# Antibody substitutions against ribosomal protein L24

An N-terminal methionine, touched by both antibody chains, marks one end of this site on 50S ribosomal protein L24 from Flavobacteriales. The binder is an Fv with a heavy chain (HC) and a light chain (LC), each numbered sequentially. All structures and binding outcomes here are computed rather than measured.

Target sequence: MSTIIIGNIHENIKCESFKDPETGRIRVRPLKGQGLPTNLLIECSSKERMAHLEGTKFITENVKVCKKTDGRVYLRAKDQKITKIM

Starting Fv: VH: QVQLVESGGGVVRPGRSLRLSCAASGFLLSSYNMNWVRQAPGKGLEWVAYISDDSKNIYYRDSVKGRFTISRDDSKNTLYLQMNSLRTEDTAVYYCARKNYAVLGLVYVESGLDVWGLGTTVTVSS VL: DIVMTQSPLSLSVTPGEPASISCRSSQSLVNSYGVNMLDWYLQKPGHSPQLLIYLASQRFSGVPDRFSGSGSGTEYTLKISRVEAEDVGVYYCMQSLQWPLTFGQGTKLEIK

Predicted structure:
């Protein structure tokens, strides 16, 4: 069973945009196979994630495992930055 | 509304095959670790198979290993269980179930089976 | 395989009275981060199972606070402070520490 520590930093995480079926909003999630649950959303620049088609792939310099005040766990991209890769 | 619905159960003779489907709605199946759990008539719950959200980890109970295959089709938001070489002891209601993550202190870890399907009945009899 | 043993296997309770169900594992369910990898489920008559308690003591969303879980290591307890008619069914513990995942044999709760 996989376990992640809140506050840890994960380097060079690849991710993708998708349409959240609950809210209809474009969100970003880590790609499979990087040791991160794919249901953790990546907090990043809304300008950059909205500038591309749904399903666009990006890379982050790193992400930090964070917890919101309401208890939800998410990933924070360094400098809010995602960079398109394909 | 989050939901799981199984289908594909039926009555078959030993040695035959069935393919169970589990259709997810209200969430992206590809983002979750998924399980099959079965319950023989009048008996308790028995775990059958697991597939992780990243598809790197797949596990089976020993009695079905080599005969059953868990898989998914992300484009159809559907989980499958291919059941070959069926035996009378495979007779059960089969549930698909979603395993989620939870926070405890600073730890984010896999936890309970938080969404269950309605079940589909498989009967293997001669 | 980790064997999960529940007791009692059957429990008859007067409405408004407490109930206690225990679950014992053949080895510790504590993971390398100190988390108890044990869940509790209720299967009401004619229904699919539903999650009650995860990680030994955490109540799942929507579960009434009369349900509580406790324990560590190899001994775990589910308590219902005041049993109601809607609580009837079969209660299962399950361990998620190692493969294969295993359930207890179940505890049937009935109203006297």

In the starting model, CDR-H3 pairs with the backbone of target Ile4 and Ile6. CDR-H1 meets target Phe18, Pro21 and Asn39, while CDR-H2 reaches target Lys32 and Thr38. Each mutant is built on and compared with the incumbent, the best design so far, which is replaced only by a predicted improvement.

## Aspartate in place of HC Ser30

Aspartate in place of HC Ser30 is expected to improve binding. This CDR-H1 serine only grazes the target, whereas aspartate forms a salt bridge with target Arg29 and a backbone hydrogen bond to target Lys32. Negative charge probably suits this basic patch. Elsewhere, HC Gly105 gains a hydrogen bond to target Lys67, and HC Asp53 loses one to the target Thr38 backbone. The substitution is kept.

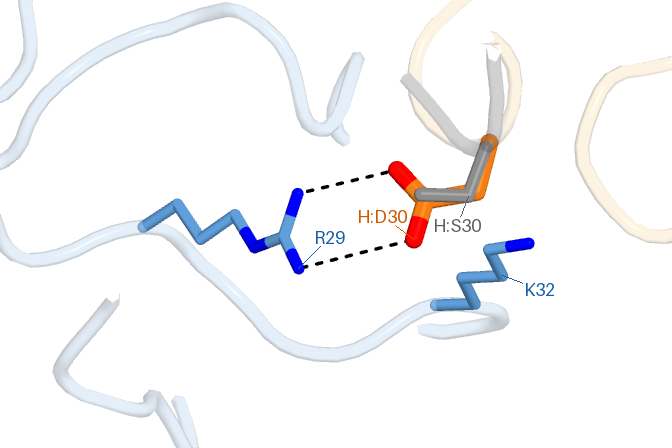
Aspartate (orange) in place of HC Ser30 (gray), with target Arg29 and Lys32 (blue). Throughout, dashed lines are the polar contacts of just the one model drawn; the text goes by what most predictions agree on, which may be fewer bonds.

## Leucine in place of HC Ser31

As a variant of the incumbent, the mutant with leucine in place of HC Ser31 is a weaker predicted binder. Serine hydrogen-bonds to target Arg29. Leucine rests against target Arg29, Thr38 and Asn39 without that bond, and the neighboring HC Asp30 backbone switches from target Lys32 to Thr38. A bulky hydrophobic group may fit this polar spot poorly.

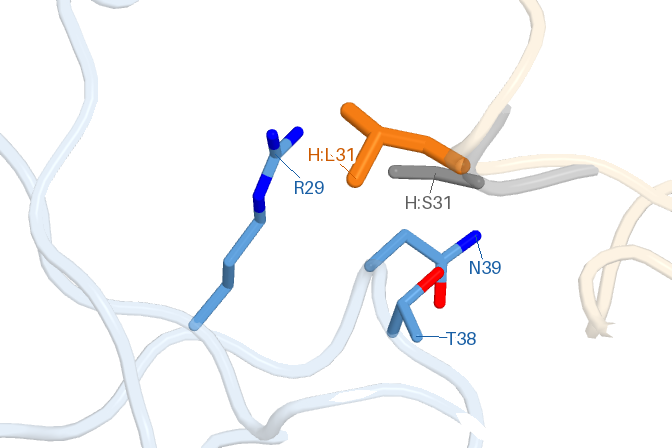
Leucine in place of HC Ser31, with target Arg29, Thr38 and Asn39.

## Tryptophan in place of HC Gly26

I'd call tryptophan in place of HC Gly26 a predicted winner for binding. Glycine, at the start of CDR-H1, brushes target Glu22, and the much larger indole only skims target Pro21 and Glu22. Such faint contacts do not explain the gain. This mutant becomes the incumbent.

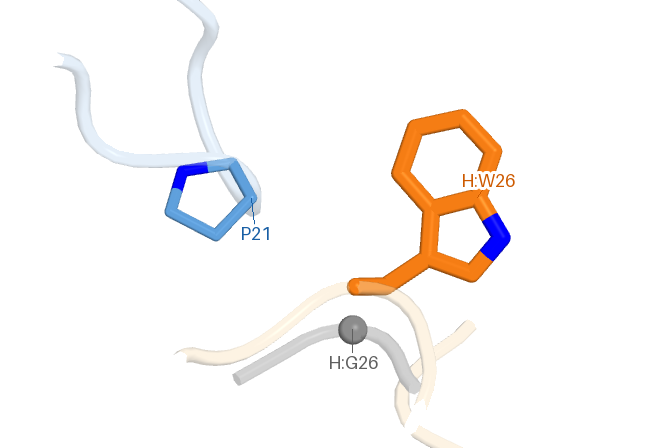
Tryptophan in place of HC Gly26, with target Pro21.

## Alanine in place of HC Val103

With alanine in place of HC Val103, modelled binding is enhanced. This CDR-H3 valine sits against target Ile6, Lys67 and Val73, which alanine hardly reaches. A smaller side chain might let the loop settle more comfortably, though the contacts alone do not show why. Alanine is carried forward.

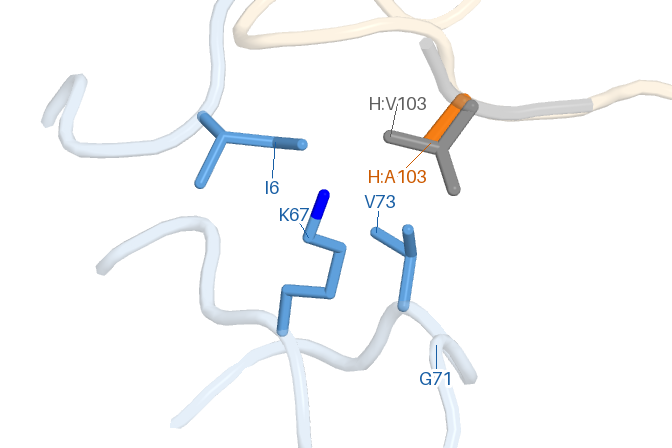
Alanine in place of HC Val103, with target Ile6, Lys67, Gly71 and Val73.

## Histidine in place of HC Asn100

Histidine in place of HC Asn100 is expected to leave binding as is. The CDR-H3 asparagine hydrogen-bonds to target Asn39, while histidine finds no lasting partner, and HC Val109 eases off target Thr3. A new bond from the HC Ser31 backbone to target Asn39 may compensate. Asparagine stays.

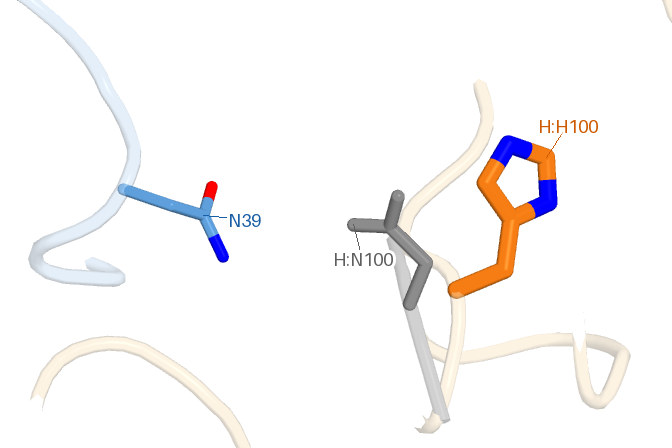
Histidine in place of HC Asn100, with target Asn39.

## Proline in place of HC Asn100

Relative to the incumbent, proline in place of HC Asn100 gives a weaker predicted binder. The bond to target Asn39 disappears again, this time without a replacement. Since histidine is tolerated, the cost may lie in that missing compensation or in proline's constraint on the backbone.

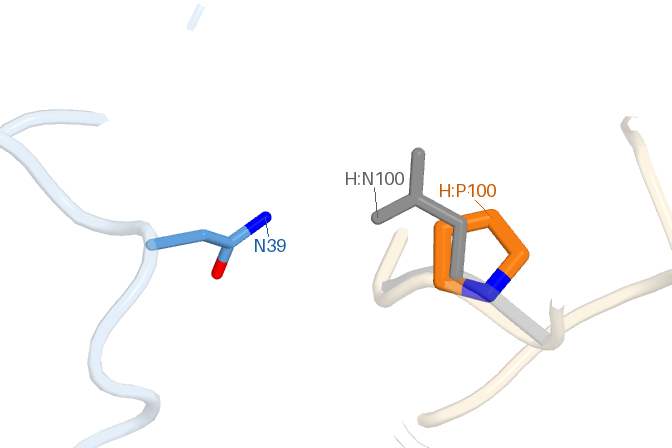
Proline in place of HC Asn100, with target Asn39.

## Asparagine in place of HC Leu106

I'd call asparagine in place of HC Leu106 neutral for predicted binding. This CDR-H3 position loses its side-chain contact with target Ile6 but keeps the main-chain hydrogen bond to it, and HC Val107 settles against target Thr3. The backbone pairing appears to matter more than the side chain. The incumbent stands.

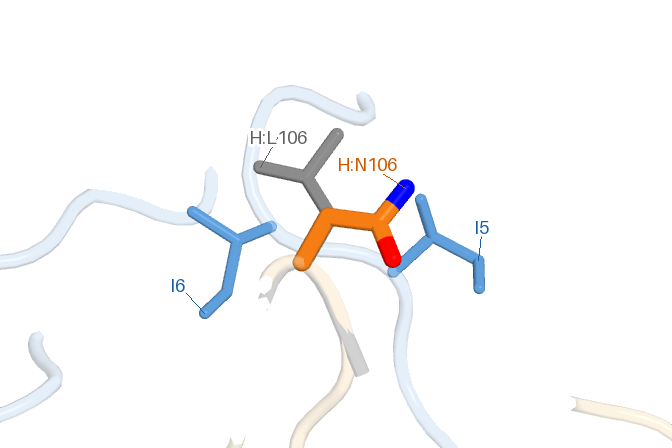
Asparagine in place of HC Leu106, with target Ile5 and Ile6.

## Asparagine in place of HC Gly105

With asparagine in place of HC Gly105, computed binding is maintained. Glycine's backbone bond to target Lys67 gives way to glancing contact, and HC Leu106 loses its packing against target Ile6. Either these contacts contribute little, or a new one between HC Val107 and target Thr3 offsets them. Glycine remains.

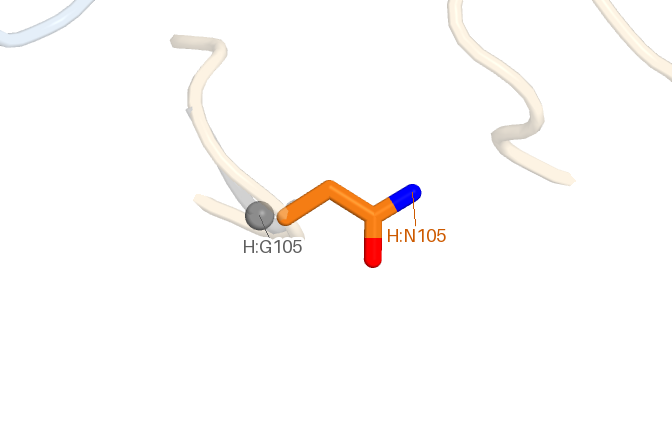
Asparagine in place of HC Gly105, with no target residue near enough to draw.

## Tyrosines in place of HC Phe27 and Leu28, phenylalanine in place of HC Gly105

Tyrosines in place of HC Phe27 and Leu28, with phenylalanine in place of HC Gly105, are expected to weaken binding. HC Tyr27 gains contact with target Glu22, but HC Tyr28 meets only target Pro21, where leucine also covers target Phe18. HC Phe105 lacks the backbone bond to target Lys67. Uncovering target Phe18 is a plausible cause, although the substitutions cannot be judged separately.

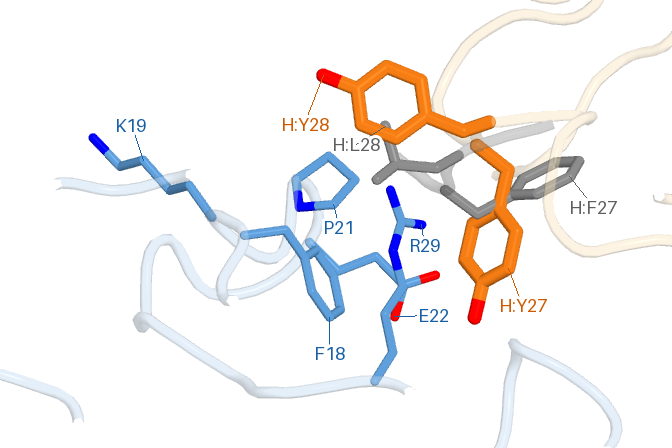
Tyrosines in place of HC Phe27 and Leu28, with target Phe18, Pro21 and Glu22.

## Valine in place of HC Leu106

As a variant of the incumbent, the mutant with valine in place of HC Leu106 is predicted to bind equally well. The shorter side chain no longer leans on target Ile6, yet the main-chain bond survives, as it does with asparagine. Leucine is retained.

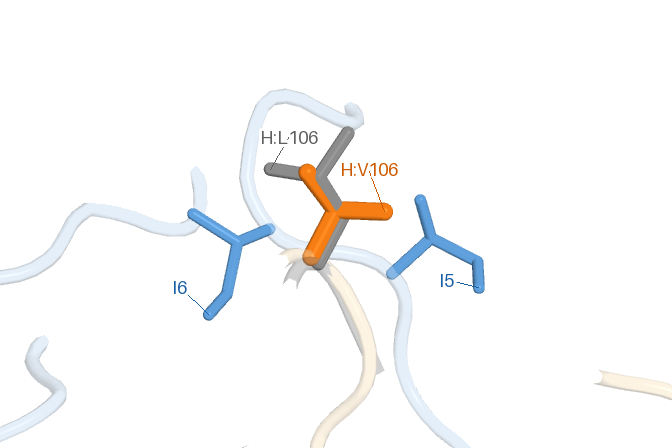
Valine in place of HC Leu106, with target Ile5 and Ile6.

## Glutamine in place of HC Leu28

I'd call glutamine in place of HC Leu28 a predicted loser for binding, by a wide margin. Glutamine still lies against target Phe18 and Pro21 and even adds a hydrogen bond to target Arg29. These nonpolar rings probably prefer leucine, because an amide must shed water to sit there, a cost the new bond may not repay.

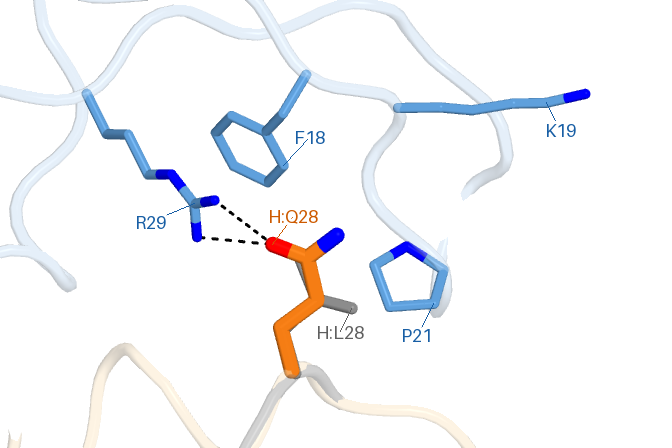
Glutamine in place of HC Leu28, with target Phe18, Lys19, Pro21 and Arg29.

## Alanine, glutamate and isoleucine in place of HC Ser31, Asp53 and Val107

With alanine in place of HC Ser31, glutamate in place of HC Asp53 and isoleucine in place of HC Val107, predicted binding is enhanced. In CDR-H2, the longer glutamate trades a backbone bond to target Lys32 for a salt bridge. It keeps the hydrogen bond to target Thr38, and also bonds to that residue's backbone and nestles against it.

HC Ala31 stays on target Asn39 but gives up serine's bond to target Arg29. HC Ile107 is as peripheral as valine, and HC Tyr108 loses contact with target Pro37. Glutamate's reach is an attractive explanation, but no mutant isolates it. All three substitutions are kept.

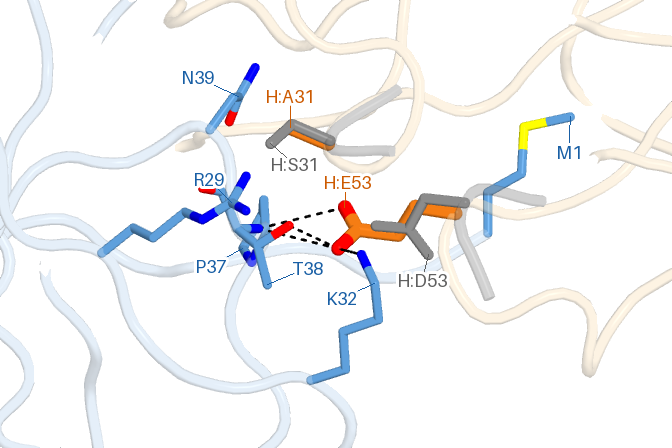
Glutamate in place of HC Asp53 and alanine in place of HC Ser31, with target Arg29, Lys32, Thr38 and Asn39.

## Asparagine in place of HC Leu106, on the updated incumbent

Asparagine in place of HC Leu106 is again expected to leave binding as is. The main-chain bond with target Ile6 persists while the side-chain contact goes. No new contact appears elsewhere this time, which further suggests that the leucine side chain is dispensable. The incumbent is unchanged.

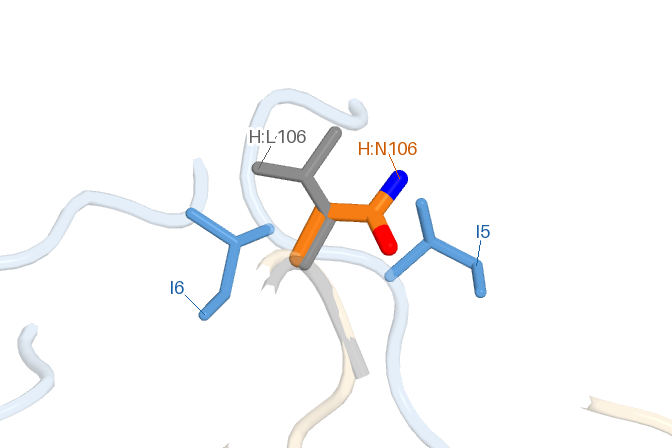
Asparagine in place of HC Leu106, with target Ile5 and Ile6.

## Histidine, leucine and lysine in place of HC Trp26, HC Tyr101 and LC Trp99

Against the incumbent, histidine in place of HC Trp26, leucine in place of HC Tyr101 and lysine in place of LC Trp99 make a weaker predicted binder. HC His26 remains at the fringe. HC Leu101 touches target Met1 and Pro37 but lacks tyrosine's hydrogen bond to target Ser2, and LC Lys99 in CDR-L3 lets go of target Met1. HC Glu53 and Asn100 also lose hydrogen bonds, so the damage may have several sources.

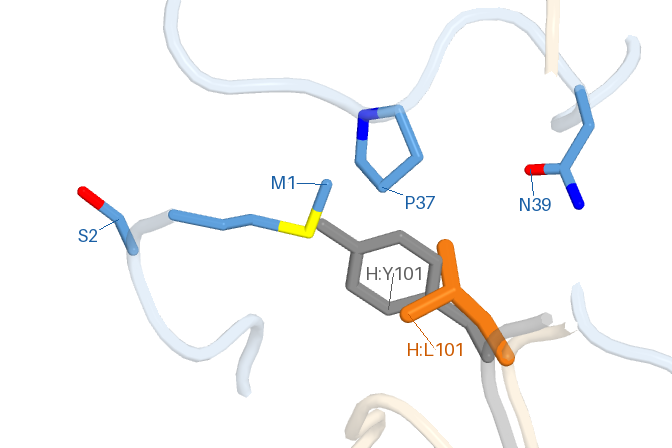
Leucine in place of HC Tyr101, with target Met1, Ser2, Pro37 and Asn39.

## Methionine, tryptophan and tyrosine in place of HC Trp26, Phe27 and Val109

I'd call methionine in place of HC Trp26, tryptophan in place of HC Phe27 and tyrosine in place of HC Val109 a heavy loser for predicted binding. The CDR-H1 pair only skims the target before and after, and HC Tyr109 gains a footing on target Thr3. However, the HC Glu53 salt bridge to target Lys32 becomes a backbone bond, and LC Tyr33 parts from target Ile5. Added bulk may displace contacts elsewhere, but no single substitution can be blamed.

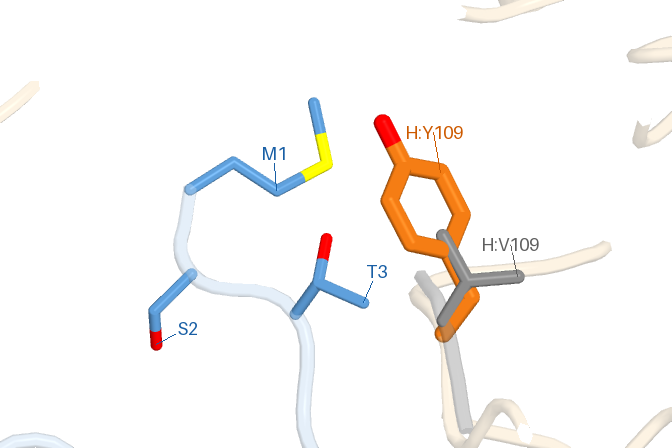
Tyrosine in place of HC Val109, with target Met1, Ser2 and Thr3.

## Isoleucines in place of HC Phe27 and Tyr101, phenylalanine in place of LC Leu101

With isoleucines in place of HC Phe27 and Tyr101 and phenylalanine in place of LC Leu101, modelled binding is reduced. HC Ile27 still grazes target Pro21, while LC Phe101 loses leucine's light touch on target Met1. HC Ile101 keeps target Pro37 but cannot supply the bond to target Ser2, and HC Glu53 releases target Thr38. These polar losses may outweigh new contacts at target Lys32 and Pro37.

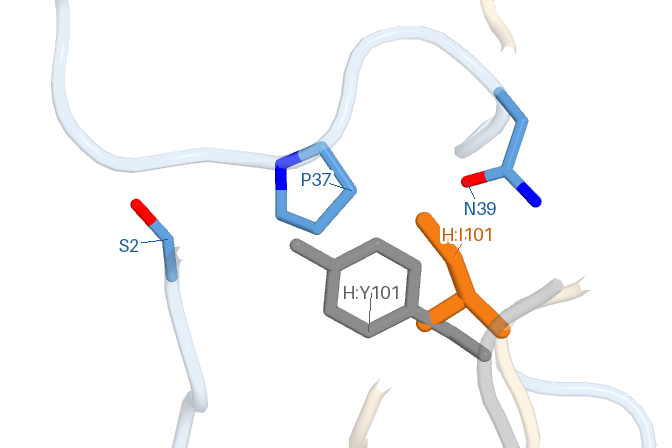
Isoleucine in place of HC Tyr101, with target Ser2, Pro37 and Asn39.

## Arginines in place of HC Trp26 and Tyr108, tyrosine in place of HC Leu106

Arginines in place of HC Trp26 and Tyr108, with tyrosine in place of HC Leu106, are expected to weaken binding greatly. The mutant cannot be placed reliably on the target, so its contacts are unknown. In the incumbent, HC Tyr108 pairs with the target Ile4 backbone and covers target Ile4, Leu40 and Val73. A charge on this hydrophobic patch could be costly, though the other substitutions may contribute.

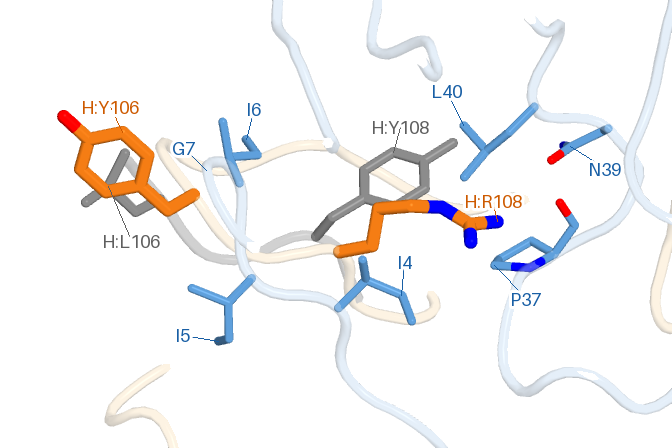
Arginine in place of HC Tyr108 and tyrosine in place of HC Leu106, overlaid on the incumbent's pose, with target Ile4, Ile6, Pro37 and Leu40.

## Glycine in place of HC Ala102

As a variant of the incumbent, the mutant with glycine in place of HC Ala102 is a stronger predicted binder. Neither residue consistently touches the target, so contacts do not account for the gain. Glycine's backbone freedom might ease the path of CDR-H3. The substitution is kept.

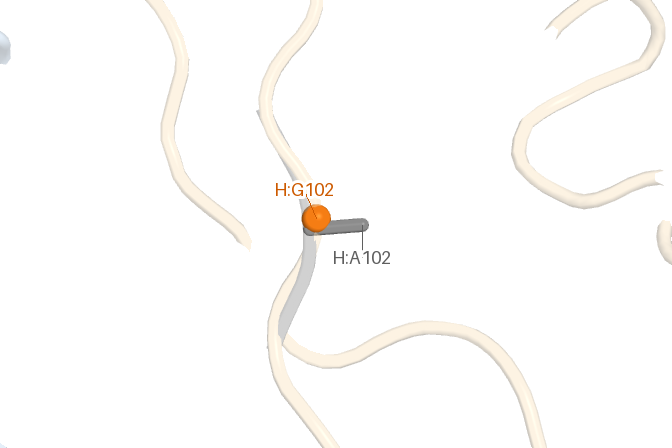
Glycine in place of HC Ala102, with no target residue near enough to draw.

## The resulting Fv

The best design overall carries HC Trp26, Asp30, Ala31, Glu53, Gly102, Ala103 and Ile107, with the LC unchanged. It is predicted to bind far better than the starting Fv, and its interface is modelled with confidence.

Final Fv: VH: QVQLVESGGGVVRPGRSLRLSCAASWFLLDAYNMNWVRQAPGKGLEWVAYISEDSKNIYYRDSVKGRFTISRDDSKNTLYLQMNSLRTEDTAVYYCARKNYGALGLIYVESGLDVWGLGTTVTVSS VL: DIVMTQSPLSLSVTPGEPASISCRSSQSLVNSYGVNMLDWYLQKPGHSPQLLIYLASQRFSGVPDRFSGSGSGTEYTLKISRVEAEDVGVYYCMQSLQWPLTFGQGTKLEIK

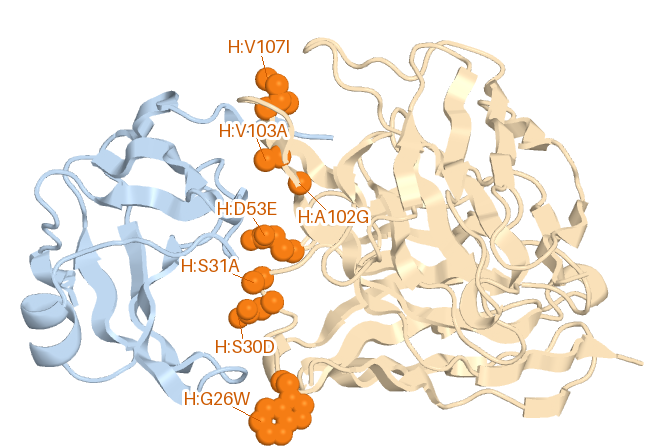
The whole final complex, with the target pale blue, the binder pale orange and the substituted side chains as orange spheres.

## What L24 wants from a binder

The predictions favor a CDR-H3 that pairs with the target's N-terminal backbone through HC positions 106 and 108. The former accepts leucine, valine or asparagine, while tyrosine at the latter covers a hydrophobic patch. Small residues suit HC positions 102 and 103. The best model also keeps HC Tyr101 bonded to target Ser2 and LC Trp99 against target Met1.

In the other HC loops, the predictions favor tryptophan at 26, leucine at 28 against target Phe18 and Pro21, a small residue at 31, and acidic side chains at 30 and 53 facing target Arg29 and Lys32. They argue against glutamine at HC 28, leucine at HC 31 and proline at HC 100. Aliphatic residues at HC 101 and arginine at HC 108 also look worth avoiding, though that evidence comes only from combined substitutions.